How does a binder grip a surface made largely of alanine? Methyl groups offer little to wrap around, and at this mostly helical site they sit among larger hydrophobic side chains and acidic groups that are costly to bury without a partner. The target is a cupin type-2 domain-containing protein from Actinomycetes, and the binder is a nanobody. Every structure and outcome here is computed, and none rests on measurement.

Target sequence: MVVRPGEGRTFAYAGQPMRVLAETQGFAVVEMTVPPRFAGPVPHRHHGFDEGIHVLSGTLLLTYGTDDPVEATAGAFCLTPRGVRHTFANPTDEPAQVLGLWSPGPAGLAFMADVGALIPPGGAPDPAEVAAVYAAHDSDLLP

Starting nanobody: QVQLQESGGGLVQPGGSLRLSCAASGTIVNINLMGWYRQAPGKERELVASISSGGKTYYAESVEGRFTISRDNVKNTLYLQMNSLKPEDTAMYYCRDLFGRSWGQGTQVTVSS

Predicted structure:
Amino acid sequence: MVVRPGEGRTFAYAGQPMRVLAETQGFAVVEMTVPPRFAGPVPHRHHGFDEGIHVLSGTLLLTYGTDDPVEATAGAFCLTPRGVRHTFANPTDEPAQVLGLWSPGPAGLAFMADVGALIPPGGAPDPAEVAAVYAAHDSDLLP
Amino acid sequence: QVQLQESGGGLVQPGGSLRLSCAASGTIVNINLMGWYRQAPGKERELVASISSGGKTYYAESVEGRFTISRDNVKNTLYLQMNSLKPEDTAMYYCRDLFGRSWGQGTQVTVSS
């Protein structure tokens, strides 16, 4: 199967379409844009899936555990094994284009769709609703 | 397409208990995450408890240990068992799909001596 440019189902995250490129029991891959000046989620961890971010263009800022943030640019791959406290941001004035990966696929996609539905375009989600979604997906908020 | 109807509110003394019910009706609905919200006079609505179709729960700090959310996926009914009620629990209570847009009329809970 080949998914061509512009093909694949979409769901919203922060008002941006996330395009599903692969959806199997073993893993999922989406194409997504991280907007300029994206503050990112509250630091958190997932117990139900591993996460990867491959940067195609632009810049992300990754924070793991309590370490200083690390810059990731085009070509970088950001691996977050389950159980690891993390967050990400785009502190620049340019969008970042990335591939998001999750394993297992269903667990990661379900989480991303639910949390994405809470984030209003250009605004902040309700913290209690965010906490409810994290609890539903075996995940901890770790501000 | 999903219609939600709250019931079970009433007047109760401090320390008392109430059980709220929320009947869901309409077409076949895959409701993953349901919740109870409340709104006291002059305050914003707040989420007090939620439960997923798989039974994962969330509770606001102000009600944890006193309130228990449950759901019956066969009857499409959501419940809130409220124990050790306090005057500050006085509010209109609403059930909702967390991703839904409309609010029902709710059910009034009043806790006073």
């Amino acid at each position: 199967m080949v998914v061509r440019p512009g093909e694949g189902r979409t769901f919203a995250y922060a008002g941006q379409p996330m395009r599903v490129l692969a959806e199997t029991q073993g893993f999922a891959v989406v194409e997504m844009t991280v907007p300029p000046r994206f503050a990112g989620p509250v630091p958190h961890r997932h117990h139900g899936f591993d996460e990867g971010i491959h940067v195609l263009s632009g810049t992300l800022l990754l924070t793991y555990g309590t370490d200083d943030p690390v810059e990731a640019t085009a070509g970088a791959f950001c691996l977050t094994p389950r159980g690891v406290r993390h967050t990400f941001a785009n502190p620049t004035d340019e969008p970042a284009q990335v591939l998001g990966l999750w394993s297992p696929g269903p667990a990661g996609l379900a989480f991303m769709a639910d949390v994405g539905a809470l984030i209003p375009p250009g605004g902040a989600p309700d913290p209690a609703e965010v906490a409810a979604v994290y609890a539903a997906h075996d995940s901890d908020l770790l501000p | 397409q999903v219609q939600l109807q709250e019931s079970g509110g009433g007047l109760v003394q401090p320390g008392g208990s109430l059980r709220l019910s929320c009947a869901a009706s309409g077409t076949i609905v895959n409701i993953n995450l349901m919740g109870w919200y409340r709104q006291a006079p002059g305050k914003e609505r707040e989420l007090v408890a939620s439960i997923s179709s798989g039974g994962k729960t969330y509770y606001a700090e102000s009600v944890e240990g006193r309130f228990t959310i449950s759901r019956d996926n066969v009857k499409n009914t959501l419940y809130l068992q409220m124990n050790s009620l306090k005057p500050e629990d006085t509010a209109m209570y609403y059930c909702r799909d967390l991703f839904g847009r409309s609010w029902g009329q709710g059910t009034q809970v009043t806790v006073s001596s």

Numbering is sequential along each chain, not by an antibody scheme. All mutations are in the binder, and each round is compared with the current lead, initially the starting design.

## Round 1

If only variants with better predicted binding are kept, does L98→W qualify?

Result: It doesn't; predicted binding drops sharply. L98, in CDR3, only grazes target E129 and A132, and the tryptophan variant cannot be placed reliably on the target. The indole may be too bulky for this spot.

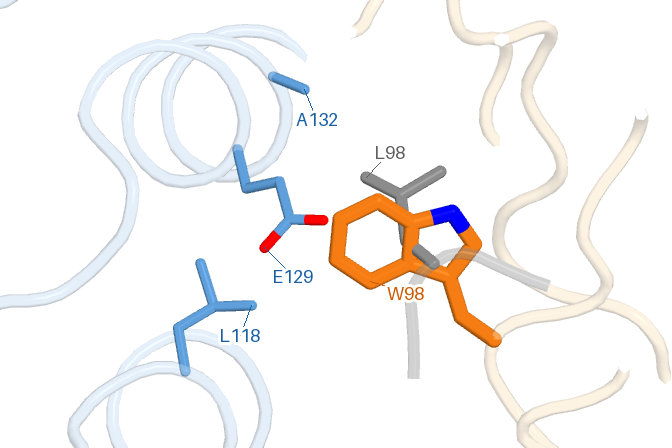
L98→W, laid onto the earlier design's pose near target L118, E129 and A132, with the old side chain gray, the new one orange and target residues blue. Throughout, dashed lines are the polar contacts of just the one model drawn; the text goes by what most predictions agree on, which may be fewer bonds.

## Round 2

How does L33→V + G54→K + K56→I + F99→N change predicted binding?

Result: It erodes it severely. In the lead, L33 rests against target V133 and A136, K56 against A136, and F99 against D114, A117, L118 and V133, while G54 has no lasting contact. The variant yields no dependable complex. Shrinking L33 and F99 plausibly removes hydrophobic contact, but no single mutation can be blamed.

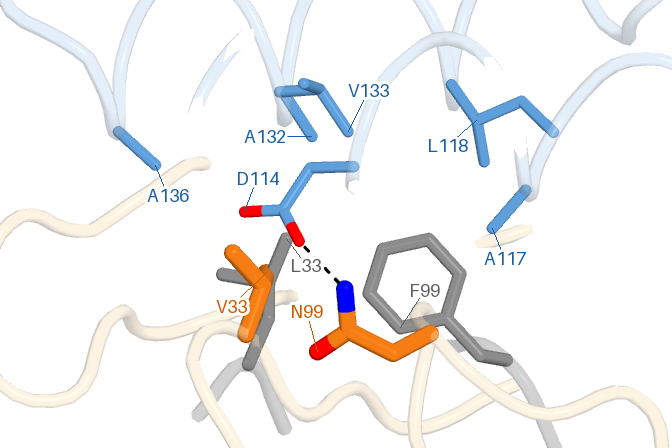
F99→N and L33→V, with target D114, A117, L118, A132, V133 and A136.

## Round 3

Does N32→R make the modelled association less stable?

Result: No, it becomes much more stable in the model. N32, in CDR1, hydrogen-bonds to target D114, and arginine turns this into a salt bridge. A positive guanidinium probably complements the carboxylate better than a neutral amide does. This variant becomes the current lead.

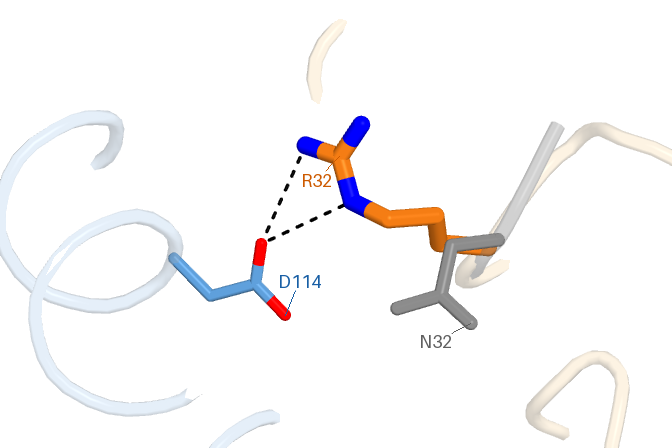
N32→R beside target D114.

## Round 4

Would L33→F be a predicted gain or loss for binding?

Result: A large loss. L33, in CDR1, lies against target V133 and A136, whereas phenylalanine leaves the binding geometry uncertain. A rigid ring may not fit where the branched leucine does.

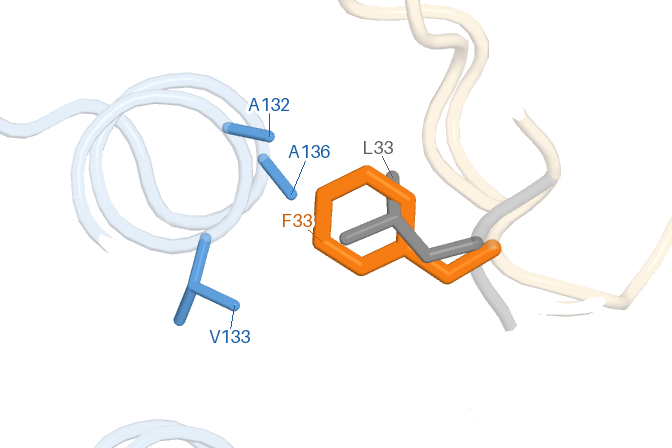
L33→F, laid onto the earlier design's pose, with target A132, V133 and A136.

## Round 5

Is M34→I predicted to improve on the current lead?

Result: Yes, it is an improvement. Neither side chain at this CDR1 position makes lasting contact with the target, so the contacts do not explain the gain. Isoleucine might support the loop from within the nanobody. The lead now carries N32→R + M34→I.

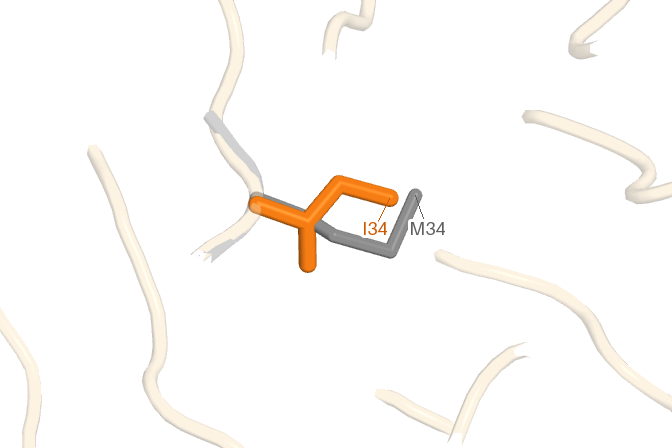
M34→I, with no target residue close enough to be drawn.

## Round 6

Does G55→R + K56→R + L98→I + R101→S qualify as a gain in predicted binding?

Result: It qualifies; predicted binding goes up. In CDR2, K56 touches target A136, while R56 extends along A135, A136 and D138 and forms a salt bridge with D138. I98 settles against target E129, where L98 merely brushes L118, E129 and A132. Positions 55 and 101 have no persistent contact before or after. The new charge pair is a plausible contributor, but credit belongs to the set, and all four mutations join the lead.

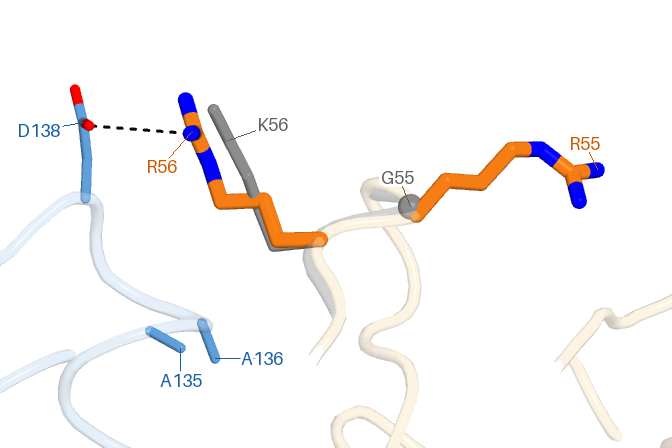
K56→R and G55→R, with target A135, A136 and D138.

## Round 7

What does R32→K + S52→F + R56→G + F99→Y do to predicted binding?

Result: It weakens it greatly. K32 keeps the salt bridge to target D114, and F52 touches D114 as well as the A136 that S52 contacts. G56, however, gives up all of arginine's contacts, including the D138 salt bridge. Y99 keeps target A117 and L118 and hydrogen-bonds to the D114 backbone, but loses V133. Binder L33 also comes away from target A132, V133 and A136. These losses probably outweigh the additions, though each mutation's share is unknown.

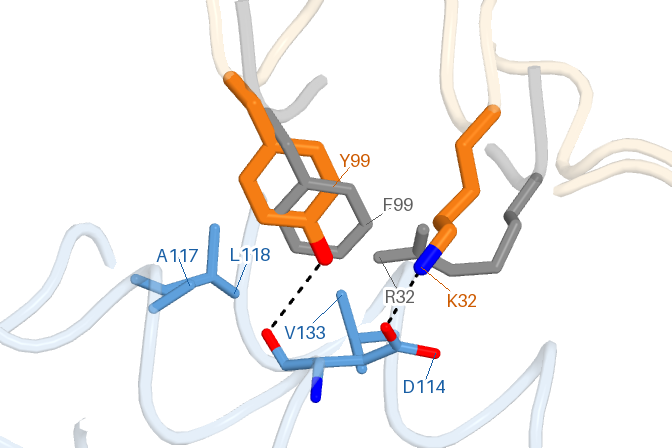
F99→Y and R32→K, with target D114, A117, L118 and V133.

## Round 8

Is the complex predicted to be less stable with I98→V?

Result: No, predicted stability is about the same. Valine lies against target E129 as isoleucine does, although binder L33 loses touch with target A136. Isoleucine's extra carbon seems dispensable, but with no gain the lead keeps I98.

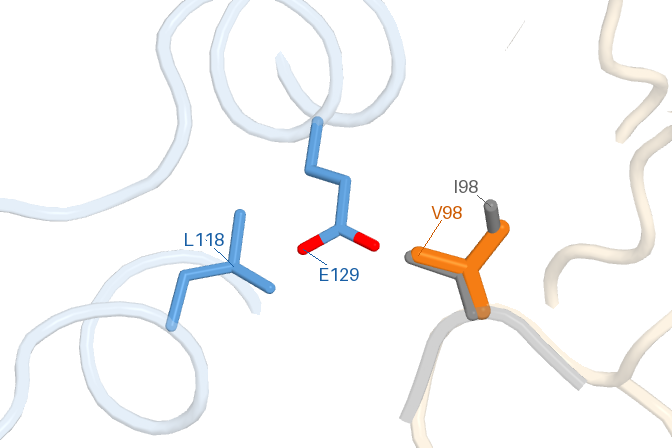
I98→V, with target L118 and E129.

## Round 9

Would T57→S count as a gain or a loss in predicted binding?

Result: Neither. Both threonine and serine at this CDR2 position only skim target A135, so the methyl group probably adds little. T57 stays.

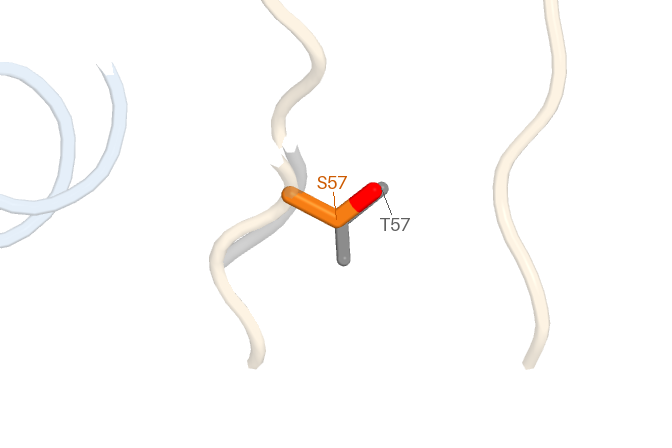
T57→S, with no target residue near enough to be shown.

## Round 10

Is F99→S a predicted improvement over the current lead?

Result: No, it is a big step backward. The CDR3 phenylalanine spans target D114, A117, L118 and V133. Serine offers only a hydrogen bond to D114, and binder I98 loses its contact with target E129. This lone mutation suggests that a polar bond cannot replace the ring's broad hydrophobic coverage.

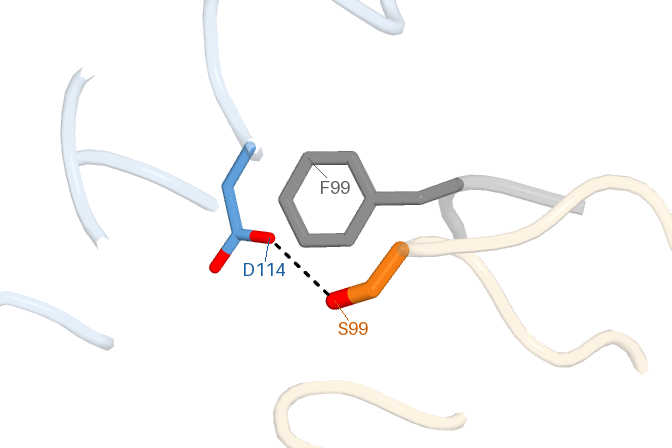
F99→S beside target D114, with the old binder laid onto the new pose.

## Round 11

If the bar is stronger predicted binding, does L33→Y clear it?

Result: It doesn't; predicted binding falls steeply. L33 sits against target A132, V133 and A136. Tyrosine keeps the last two, loses A132, and hydrogen-bonds to target D114 and H137. Elsewhere, binder S52 parts from target A136, R56 no longer lies against D138, and F99 loses V133. The ring appears to make its new bonds at the expense of its neighbours' fit.

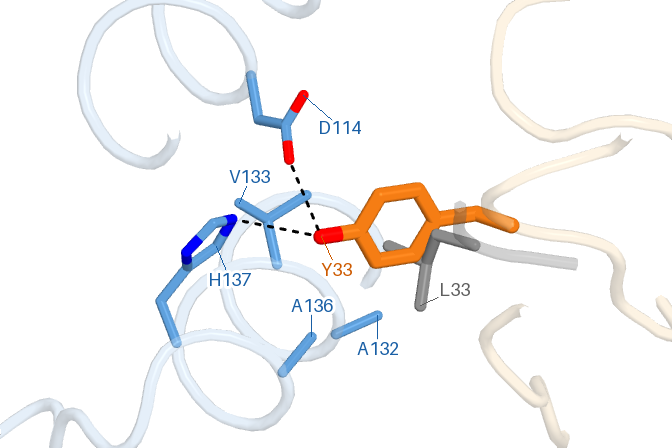
L33→Y, with target D114, A132, V133, A136 and H137.

## Round 12

How is binding expected to change with I28→L + N30→R + R56→F + S101→T?

Result: It is expected to weaken. Positions 28, 30 and 101 make no sustained target contact in either design. F56 covers target A135, A136 and D138 as R56 does, but cannot form the salt bridge. The missing charge is a likely cause, although the other mutations could act indirectly.

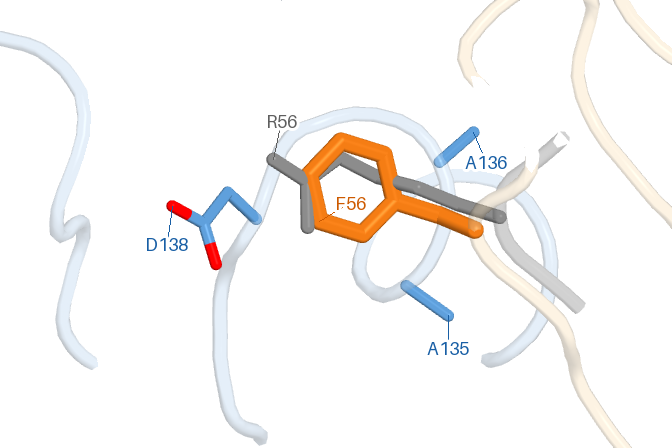
R56→F, with target A135, A136 and D138.

## Round 13

Does S50→F destabilize the predicted association?

Result: Yes, the predicted association becomes far less stable. S50, in CDR2, lightly touches target A132, and the phenylalanine variant finds no trustworthy binding arrangement. A light contact need not mean spare room, and the ring may hold the binder off the helix.

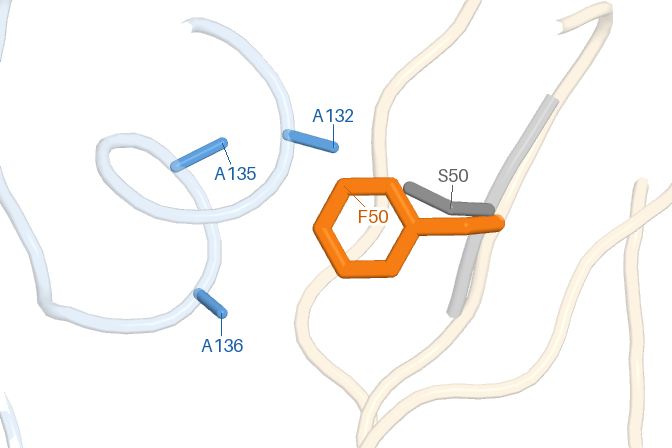
S50→F, with target A132, A135 and A136.

## Round 14

For predicted binding, is Y58→I a gain or a loss?

Result: A loss. Both side chains at this CDR2 position contact target A131 and A132, so a change of partners cannot explain it. A flat ring may cover these small methyl groups better than a branched chain does.

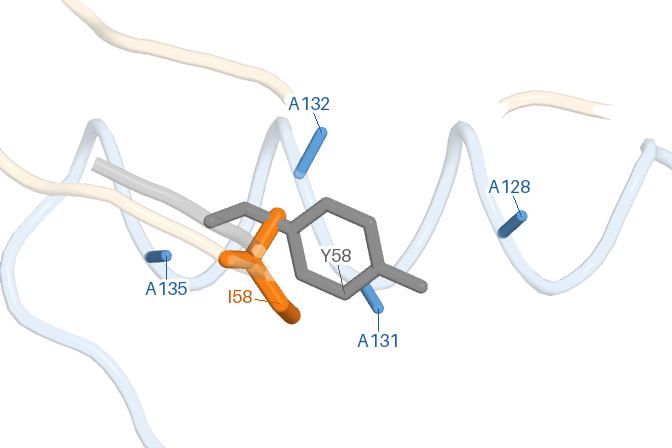
Y58→I, with target A128, A131, A132 and A135.

## Round 15

Is L33→F, made this time in the current lead, a predicted improvement?

Result: No, it is a major setback. Phenylalanine keeps target V133 and A136 but trades A132 for D114. Binder R56 gains a hydrogen bond to the target's A135 backbone while no longer lying against that residue, S52 loses target A136, and F99 loses V133. The resemblance to round 11 suggests that the ring itself, with or without a hydroxyl, disturbs the fit.

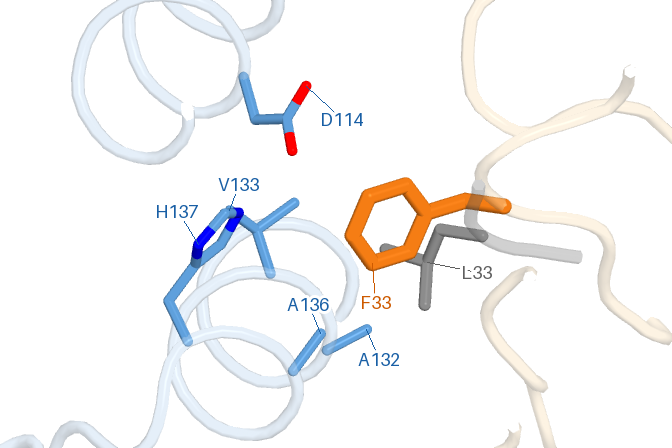
L33→F, with target D114, A132, V133, A136 and H137.

## Round 16

Does I98→N earn a place by improving predicted binding?

Result: It doesn't; predicted binding goes down. Isoleucine sits against target E129, whereas asparagine only grazes E129 and A132. Taken with the valine and tryptophan variants, this suggests a preference for a compact aliphatic side chain.

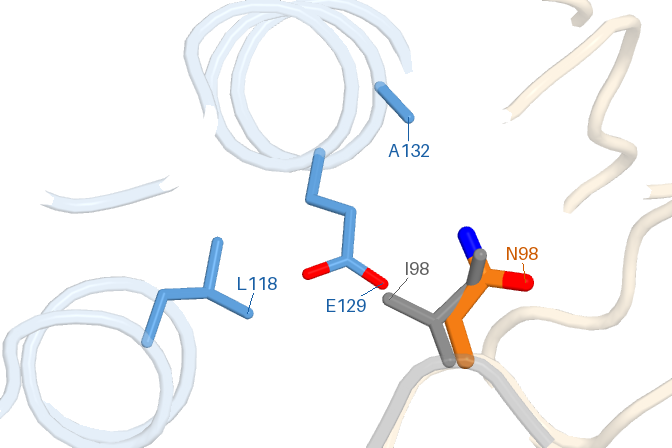
I98→N, with target L118, E129 and A132.

## What the target wants

The best design is the lead from round 6, carrying N32→R + M34→I + G55→R + K56→R + L98→I + R101→S. It is predicted to bind far better than the start, and its interface is modelled with confidence.

Final nanobody: QVQLQESGGGLVQPGGSLRLSCAASGTIVNIRLIGWYRQAPGKERELVASISSGRRTYYAESVEGRFTISRDNVKNTLYLQMNSLKPEDTAMYYCRDIFGSSWGQGTQVTVSS

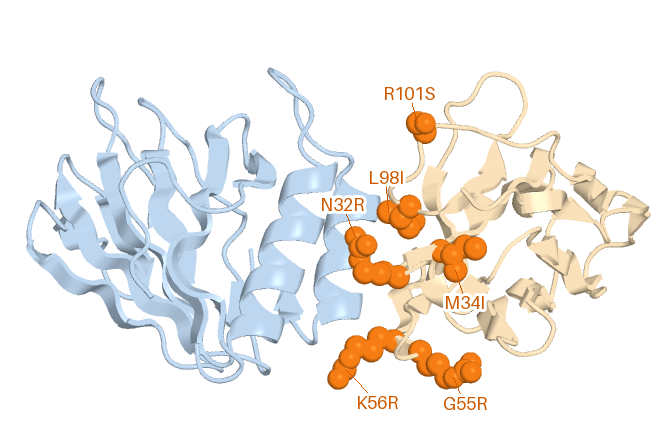
The whole final complex, with the target pale blue, the binder pale orange and side chains that differ from the start as orange spheres.

The predictions favor a closely fitted hydrophobic centre. Binder L33 covers target A132, V133 and A136, F99 covers A117, L118 and V133, and Y58 lies over A131 and A132. Position 98 does best with isoleucine or valine against target E129. Framework L47 adds contact with target A128 and E129, though it is never varied.

Around that centre, the predictions favor positive partners for the target's acids. Binder R32 pairs with D114, the clearest single gain, and R56 pairs with D138, though it is only tested alongside other mutations. Target E129 forms a salt bridge with binder R96 and a hydrogen bond with Y37, both also unvaried. Isoleucine is favored at binder position 34 despite having no lasting target contact.

The predictions argue against aromatic rings at binder positions 33, 50 and 98, against replacing the rings at 58 and 99 with smaller side chains, and against trading hydrophobic fit for an extra hydrogen bond.